# Mutating a minibinder against a C39 family peptidase

Our starting design was a helical minibinder of 65 residues, which sat with its first helix and the following loop against the target, a peptidase C39 family protein from Bacilli. All structures and changes in binding here came from computation, and none from measurement.

The target sequence, possibly one domain of the protein: GQQVNQEIEKKQYDGHLDLPLELQTDAKWKDTAYGFGNVDKPNTIEINGCVIVSLAMVGSYMDHQEVTPLDVLAWAKNDFFMEGQGTAWSIFSAYAEMKGYNCQEIGDIETVAAFLKEGHPVIISVKPGYFTTTGHIMLMSGVDEKGDFWINDPNDSEEKGHSKRTFTAEEVMNEALNFWAFY

The starting binder: QRNGGDQELERKIYKLFQGQMPWKTLGKFVDYVVENYTVEDAKSEEILEKIREEFEEFKKEEEEQ

Predicted structure:
Amino acid sequence: GQQVNQEIEKKQYDGHLDLPLELQTDAKWKDTAYGFGNVDKPNTIEINGCVIVSLAMVGSYMDHQEVTPLDVLAWAKNDFFMEGQGTAWSIFSAYAEMKGYNCQEIGDIETVAAFLKEGHPVIISVKPGYFTTTGHIMLMSGVDEKGDFWINDPNDSEEKGHSKRTFTAEEVMNEALNFWAFY
Amino acid sequence: QRNGGDQELERKIYKLFQGQMPWKTLGKFVDYVVENYTVEDAKSEEILEKIREEFEEFKKEEEEQ
Repeated sequence: GQQVNQEIEKKQYDGHLDLPLELQTDAKWKDTAYGFGNVDKPNTIEINGCVIVSLAMVGSYMDHQEVTPLDVLAWAKNDFFMEGQGTAWSIFSAYAEMKGYNCQEIGDIETVAAFLKEGHPVIISVKPGYFTTTGHIMLMSGVDEKGDFWINDPNDSEEKGHSKRTFTAEEVMNEALNFWAFY
Repeated sequence: QRNGGDQELERKIYKLFQGQMPWKTLGKFVDYVVENYTVEDAKSEEILEKIREEFEEFKKEEEEQ
């Protein structure tokens, strides 16, 4: 995470927005309670928190000041959590309404690219595959000159390296279930 | 990996039923729909209502386990 953020700050990632990575595994919040109903794993931001952390990144970018997962959680509490499933997608429009942002649901990669080129972050939901073994939420953080996409994965790690590379439109659309632009 | 039409149908079904059962279990229903319907079928209100009825039966069977 720290190395990725240094690269973003130094503008070493062509087309990446000024949108630092925040991680579910950060010691400042990983053990904070979020969710309920898991019997095999703790109900914490580390395990359940991909949406909460992704929204913190959206809020930080849109407000031009630090917004942490703890700030988002103070608002959301467990109101959007679904036992055994994770965070309901209704949280995205609710968060935008609460913050005064616009939230636009998108189904095609060309519109996603257009929003990113205009400097607007885009949340993505993915099915199991390259990024995850279950459903997952991440933040698309840019598009480069070649039309390839940057993604801030809140559950990234040094081994995964998802936030250190770009993905083609085809790679994205192979796993994408839905998108939400914030502006 | 699914073709473009099947992927569009898959996304539509996930969107319709997200949050109503565990993600892995919902994936089983999505697979069923993609195997038995086309994206063009899903434009029909009559067929969508049939799919909703099948979902409720599937949900009931999964909850009884």

Along the binder's first helix, E10 paired with target K127, R11 hydrogen-bonded to the target backbone, Y14 lay against target L177, and K15 reached target W89 and E105. In the loop, Q18 met target W89, and the backbone of M21 hydrogen-bonded to target Q85. From the second helix, W23 rested on target G135 and L177.

Each step mutated the baseline, meaning the best design so far, and was compared with it. All mutations were in the binder.

## Step 1: K15E

K15 lay against target W89 and formed a salt bridge with target E105. With glutamate there, predicted affinity was lower, and the baseline stood. The binder could no longer be placed reliably, plausibly because an attraction to E105 had become a repulsion.

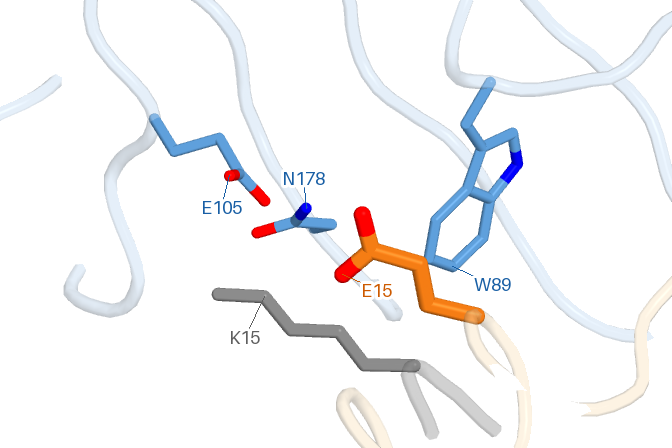
K15E beside target W89, E105 and N178, with the old side chain gray, the new one orange and target residues blue. These views use one predicted model apiece and draw its polar contacts as dashes; the text follows the consensus of the predictions, so the two can differ.

## Step 2: R11M

R11 hydrogen-bonded to the backbone of target M173 and A176 and leaned on target L177. The calculation disfavored methionine, so arginine stayed. No dependable binding geometry emerged. Methionine is long and flexible but cannot donate side-chain hydrogen bonds, which probably mattered.

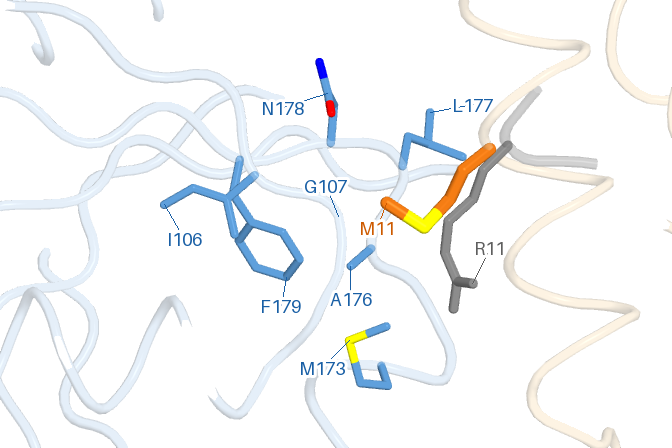
R11M amid target residues including M173, A176 and L177.

## Step 3: R11V

Valine was next to replace R11, with its backbone hydrogen bonds and its contact with target L177. The modelled interaction got weaker, and the mutation was dropped. The binder's position was uncertain, but a short, nonpolar side chain presumably could neither reach that backbone nor bond to it.

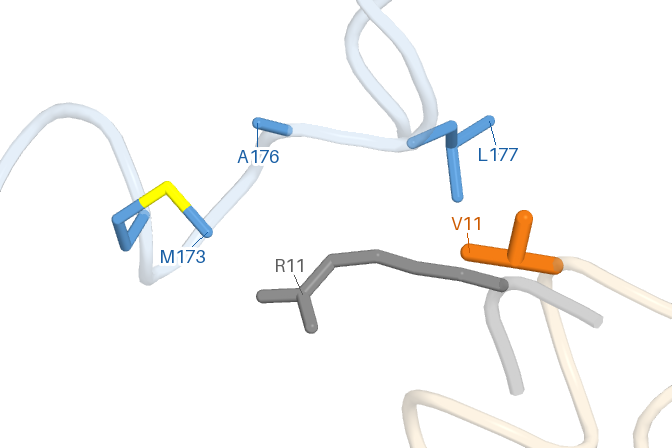
R11V with target M173, A176 and L177.

## Step 4: E10T+Q20T+P22H

E10 held the salt bridge to target K127, while in the loop Q20 grazed target Q85, and P22 grazed target G84 and Q85. The predicted effect was negative, and none of the three was kept. The complex had no trustworthy arrangement. A shorter side chain at position 10 or a loop loosened by losing proline might have been responsible, but the causes could not be separated.

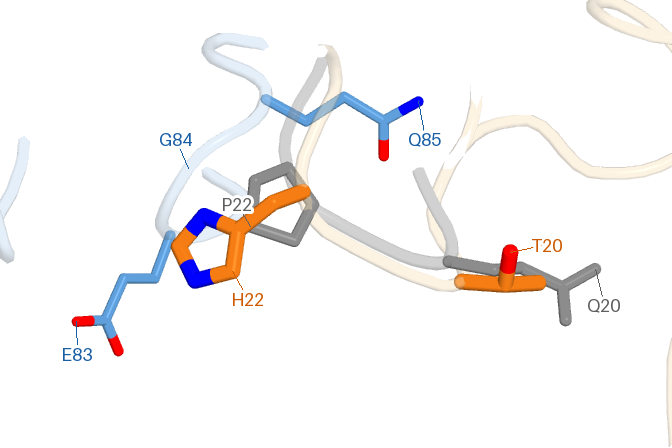
Q20T+P22H near target E83, G84 and Q85.

## Step 5: G19E

G19, in the loop, made only glancing contact with target M82 and Q85. Glutamate lowered predicted affinity, so glycine remained. The model did not settle on a placement. Glycine permits backbone angles that other residues resist, so a side chain may have strained the loop or crowded the target.

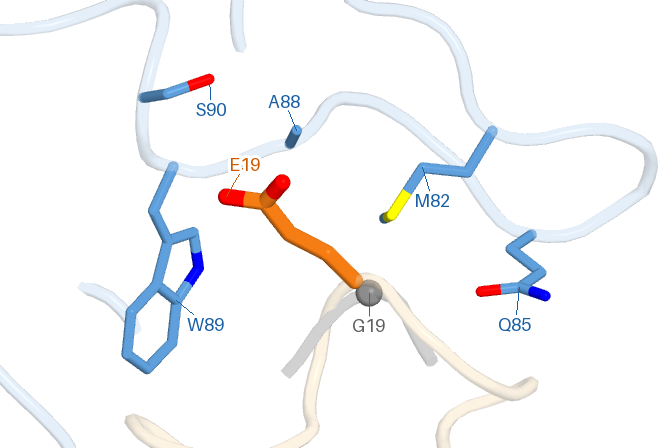
G19E among target residues including M82, Q85 and W89.

## Step 6: Q18Y

Q18 rested on target W89 and hydrogen-bonded to its backbone. With tyrosine the modelled interaction got stronger, and this became the baseline.

Y18 lay against both M82 and W89 of the target and hydrogen-bonded to the backbone of target T87. Elsewhere, binder Y14 gained contact with target K127 and binder W23 with target T134, while binder M21 lost its hydrogen bond to target Q85. The broad ring probably suited the methionine and tryptophan surface better than an amide did.

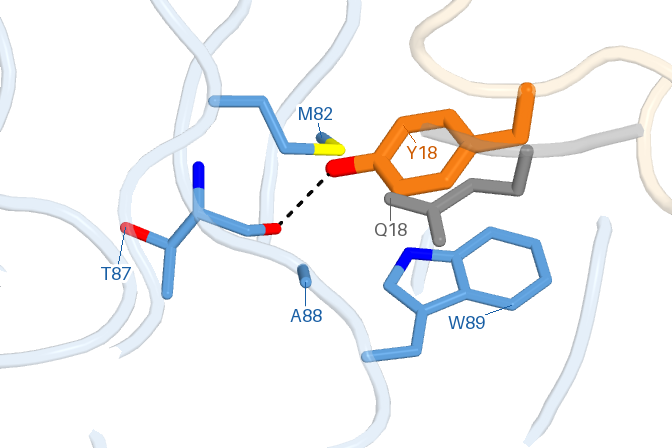
Q18Y with target M82, T87, A88 and W89.

## Step 7: T25H

T25, in the second helix, had no consistent contact with the target. Predicted affinity was essentially unchanged, and the baseline kept threonine. Histidine made no lasting contact either, which likely explained the indifference.

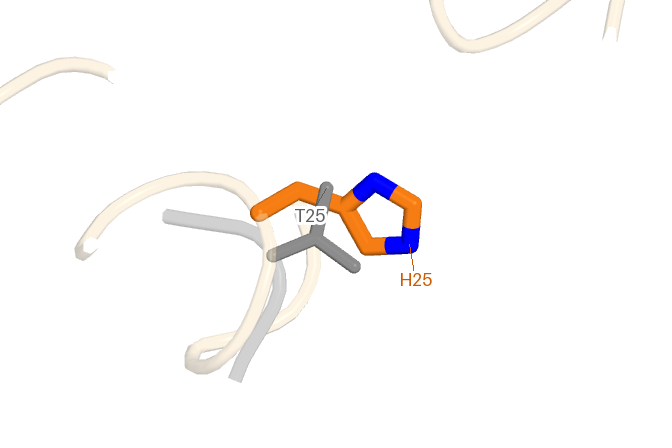
T25H, with no target residue close enough to draw.

## Step 8: M21A

By now M21 only brushed target Q85. The calculation favored alanine, and it was carried forward. A21 brushed the same residue, while binder K15 lost a contact with target N178 and binder Y18 lost its hydrogen bond to target T87. These contacts did not explain the gain, although a smaller side chain may have let the loop settle more easily.

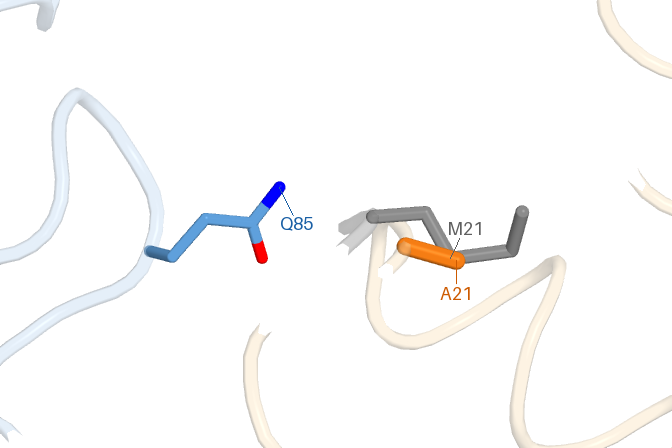
M21A next to target Q85.

## Step 9: G27A

G27 sat in the second helix without engaging the target. Alanine had a negative predicted effect and was discarded. It did not engage the target either. Since alanine usually stabilizes a helix relative to glycine, the cause was unclear; perhaps the added methyl group crowded the binder's own fold.

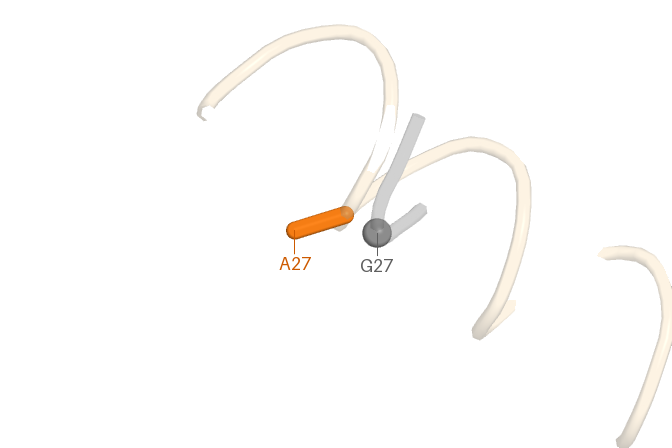
G27A, with no target residue within drawing range.

## Step 10: Y18Q

This reversion replaced Y18, which lay against target M82 and W89 and now hydrogen-bonded to W89. Predicted affinity fell, so tyrosine stayed.

Glutamine still touched W89 and bonded to the backbone of target T87, but lacked the M82 contact. Binder Y14 lost target K127, although binder W23 gained target Q85. Together with step 6, this suggested that the ring's wider coverage mattered more than a hydrogen bond to T87.

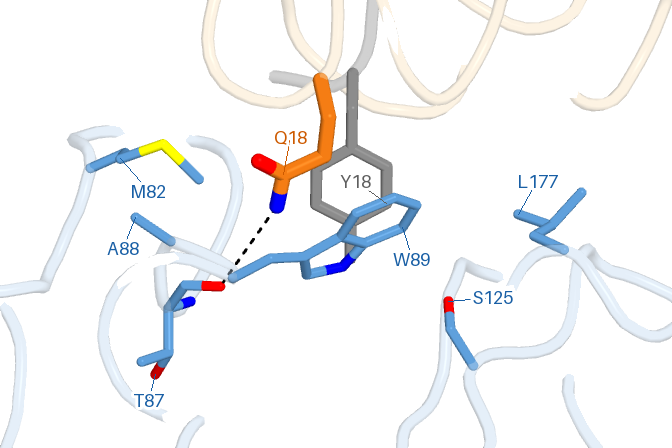
Y18Q among target residues including M82, T87 and W89.

## Step 11: Q7M

Q7, in the first helix, hydrogen-bonded to target N174. Methionine left the modelled interaction about as strong as before, and the baseline did not change. M7 rested against N174, so a hydrogen bond had apparently been traded for packing of similar worth.

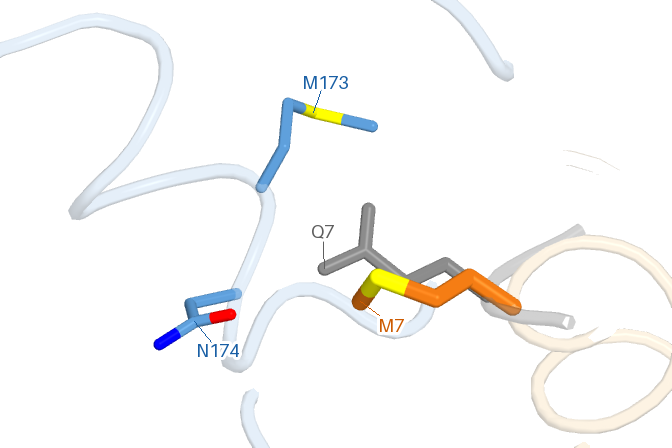
Q7M beside target M173 and N174.

## Step 12: V39L+D41E

V39 and D41 belonged to the third helix, and neither held any persistent contact with the target. The predicted effect was positive, and both mutations joined the baseline. The new residues also stayed off the target, so the interface offered no explanation. Leucine and glutamate suit helices better than valine and aspartate, and either or both may have steadied the fold.

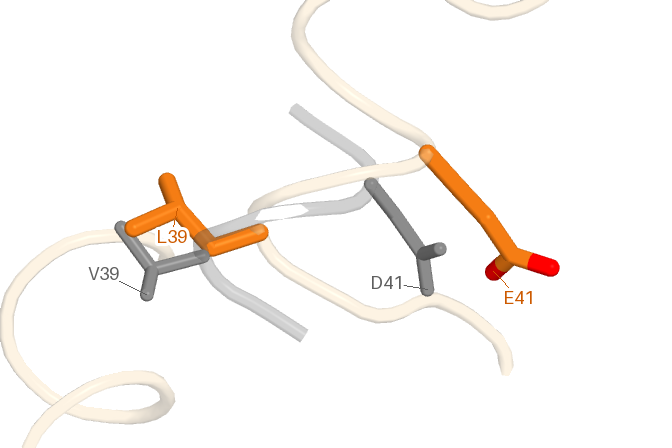
V39L+D41E, with no target residue near enough to appear.

## Step 13: R11W

In this baseline, R11 hydrogen-bonded to the backbone of target M173 and lay along target A176 and L177. Tryptophan made the modelled interaction far weaker and was rejected. No reliable complex was found. The rigid, bulky ring likely could not follow the path that arginine's slender chain took to the backbone.

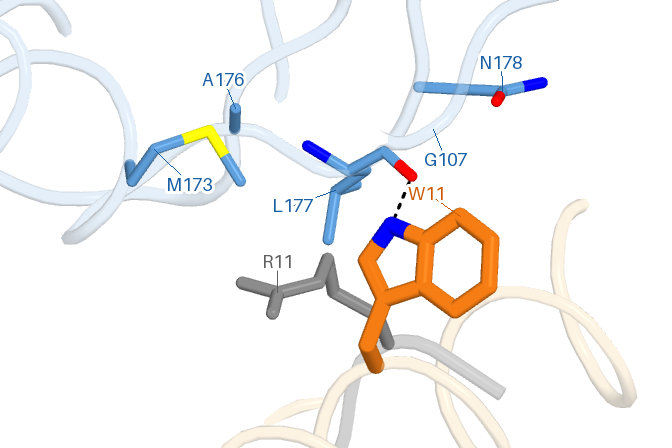
R11W amid target residues including M173, A176 and L177.

## Step 14: R11L

Leucine then took the place of the same arginine, beside target M173, A176 and L177. Predicted affinity was lower, and R11 was retained.

L11 kept only the L177 contact. Binder Y18 also reached L177, while binder E10 stopped pressing against target K127. Like the methionine, valine and tryptophan results, this suggested that hydrophobic contact could not replace arginine's hydrogen bonding to the backbone.

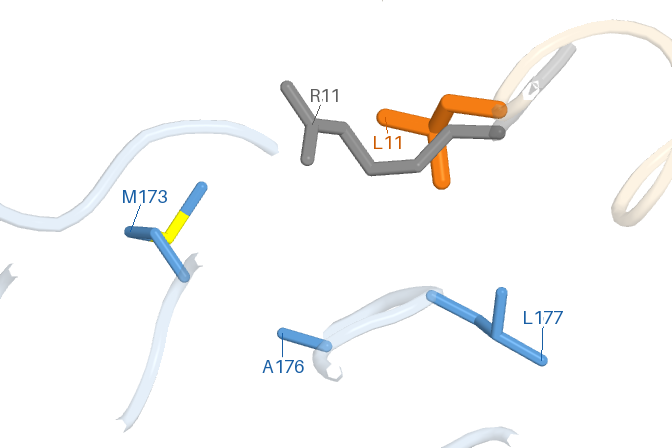
R11L with target M173, A176 and L177.

## Step 15: Q7N+K15H

Here Q7 just skimmed target N174, while K15 lay against target W89 and N178 and hydrogen-bonded to the latter. The pair was disfavored by the calculation and set aside.

N7 skimmed target M173 instead. H15 kept both neighbors but moved its hydrogen bond to the backbone of target L177. Histidine is shorter than lysine and mostly neutral, perhaps a drawback near the acidic target E105, though neither mutation was tested alone.

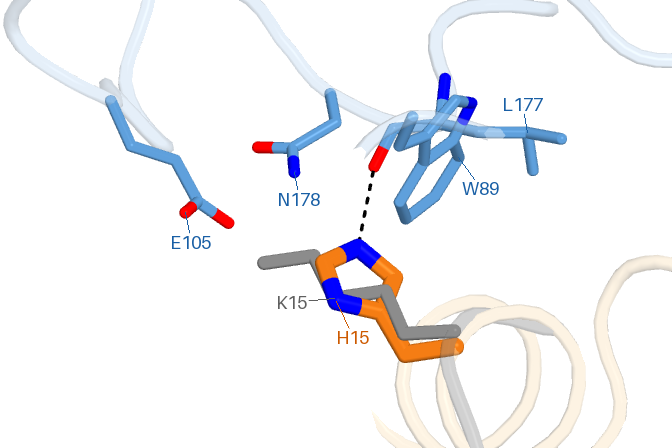
K15H with target W89, E105, L177 and N178.

## Step 16: D6E+Q7M+E10L

D6 had no regular partner on the target, Q7 lightly touched target N174, and E10 lay against target K127 in a salt bridge. Predicted affinity was higher, and all three mutations entered the baseline.

E6 remained off the target, M7 settled against N174, and L10 kept contact with K127 without the charge pair. Binder R11 regained its hydrogen bond to the backbone of target A176. Leucine may have suited the hydrocarbon stem of the lysine, and exposed salt bridges are often worth little. Q7M alone had been neutral in an earlier baseline, but no single mutation could be credited.

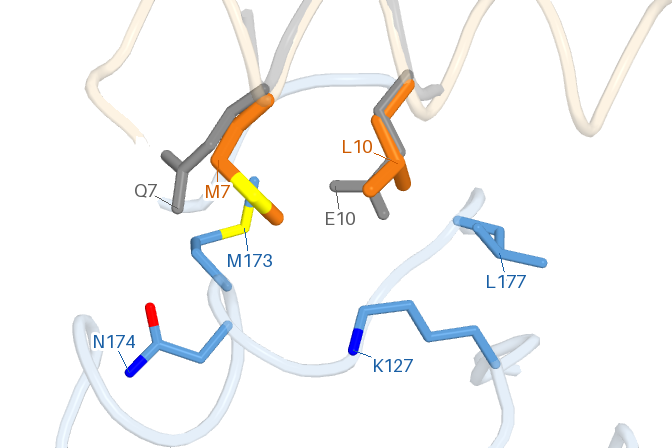
Q7M+E10L with target K127, M173, N174 and L177.

## Step 17: K15P+G19A

K15 leaned on target W89, and G19 sat at the fringe of target M82 and Q85. The predicted effect was strongly negative, leaving the baseline as it was. The binder could not be positioned with any certainty. Proline lacks the backbone hydrogen a helix needs and probably disrupted the first helix, while alanine may also have strained the loop.

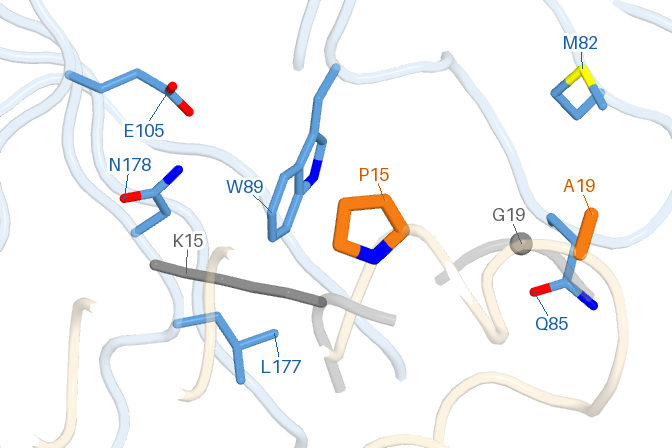
K15P+G19A among target residues including M82, Q85, W89 and E105.

## Step 18: P22K

P22, in the loop, made faint contact with target Q85. With lysine the modelled interaction got weaker, so proline was kept. K22 touched Q85 just as faintly, and binder Y18 regained its hydrogen bond to the backbone of target T87. The contacts did not account for the loss; proline's rigidity may have helped position the neighboring binder W23.

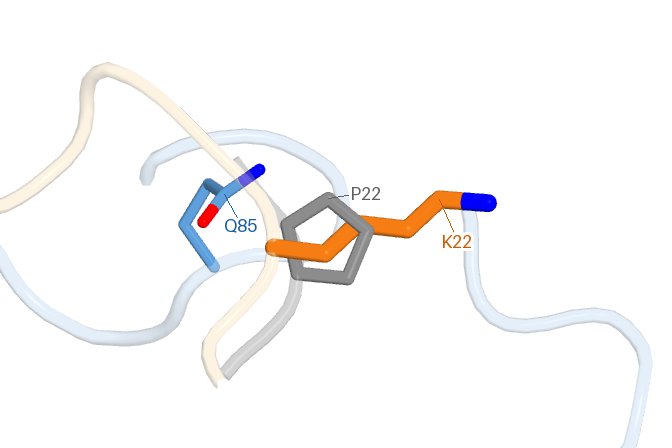
P22K next to target Q85.

## The final design: D6E+Q7M+E10L+Q18Y+M21A+V39L+D41E

The best design overall was the baseline from step 16, with a confidently modelled interface and far higher predicted affinity than the start.

Its sequence: QRNGGEMELLRKIYKLFYGQAPWKTLGKFVDYVVENYTLEEAKSEEILEKIREEFEEFKKEEEEQ

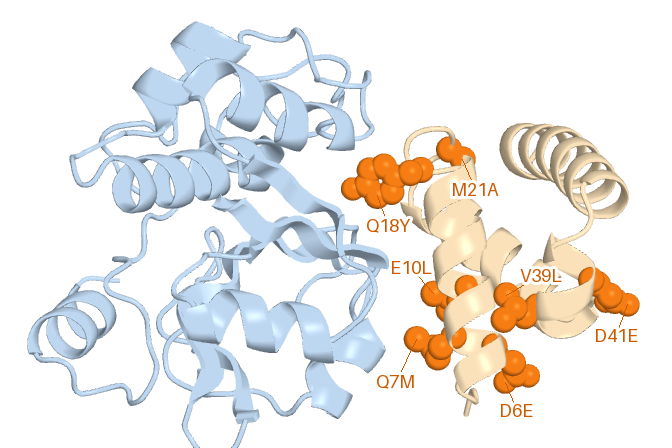
The whole final complex, with the target pale blue, the binder pale orange and side chains that differ from the start as orange spheres.

## What this target wanted from a binder

The predictions favored arginine at binder position 11, bonding to the backbone of target M173 and A176, over every replacement tried. They favored tyrosine over glutamine at position 18, where the ring covered target M82 and W89. At position 15 they preferred lysine against target W89, although its early salt bridge was absent from the final model.

Nonpolar and aromatic side chains completed the interface. Binder M7 met target N174 and binder L10 met target K127, though these were favored only as part of a group. Binder Y14 lay on target K127 and L177, and binder W23 spread over target P128, T134, G135 and L177; neither was mutated, so their importance rested on contacts alone.

The calculation also favored a loop with G19, A21 and P22, glycine at position 27, and L39 together with E41, possibly for their effects on the binder's shape. It argued against hydrophobic replacements at position 11, above all tryptophan, against glutamate at positions 15 or 19, and against lysine at position 22. Proline in the first helix, tested only alongside G19A, also looked best avoided.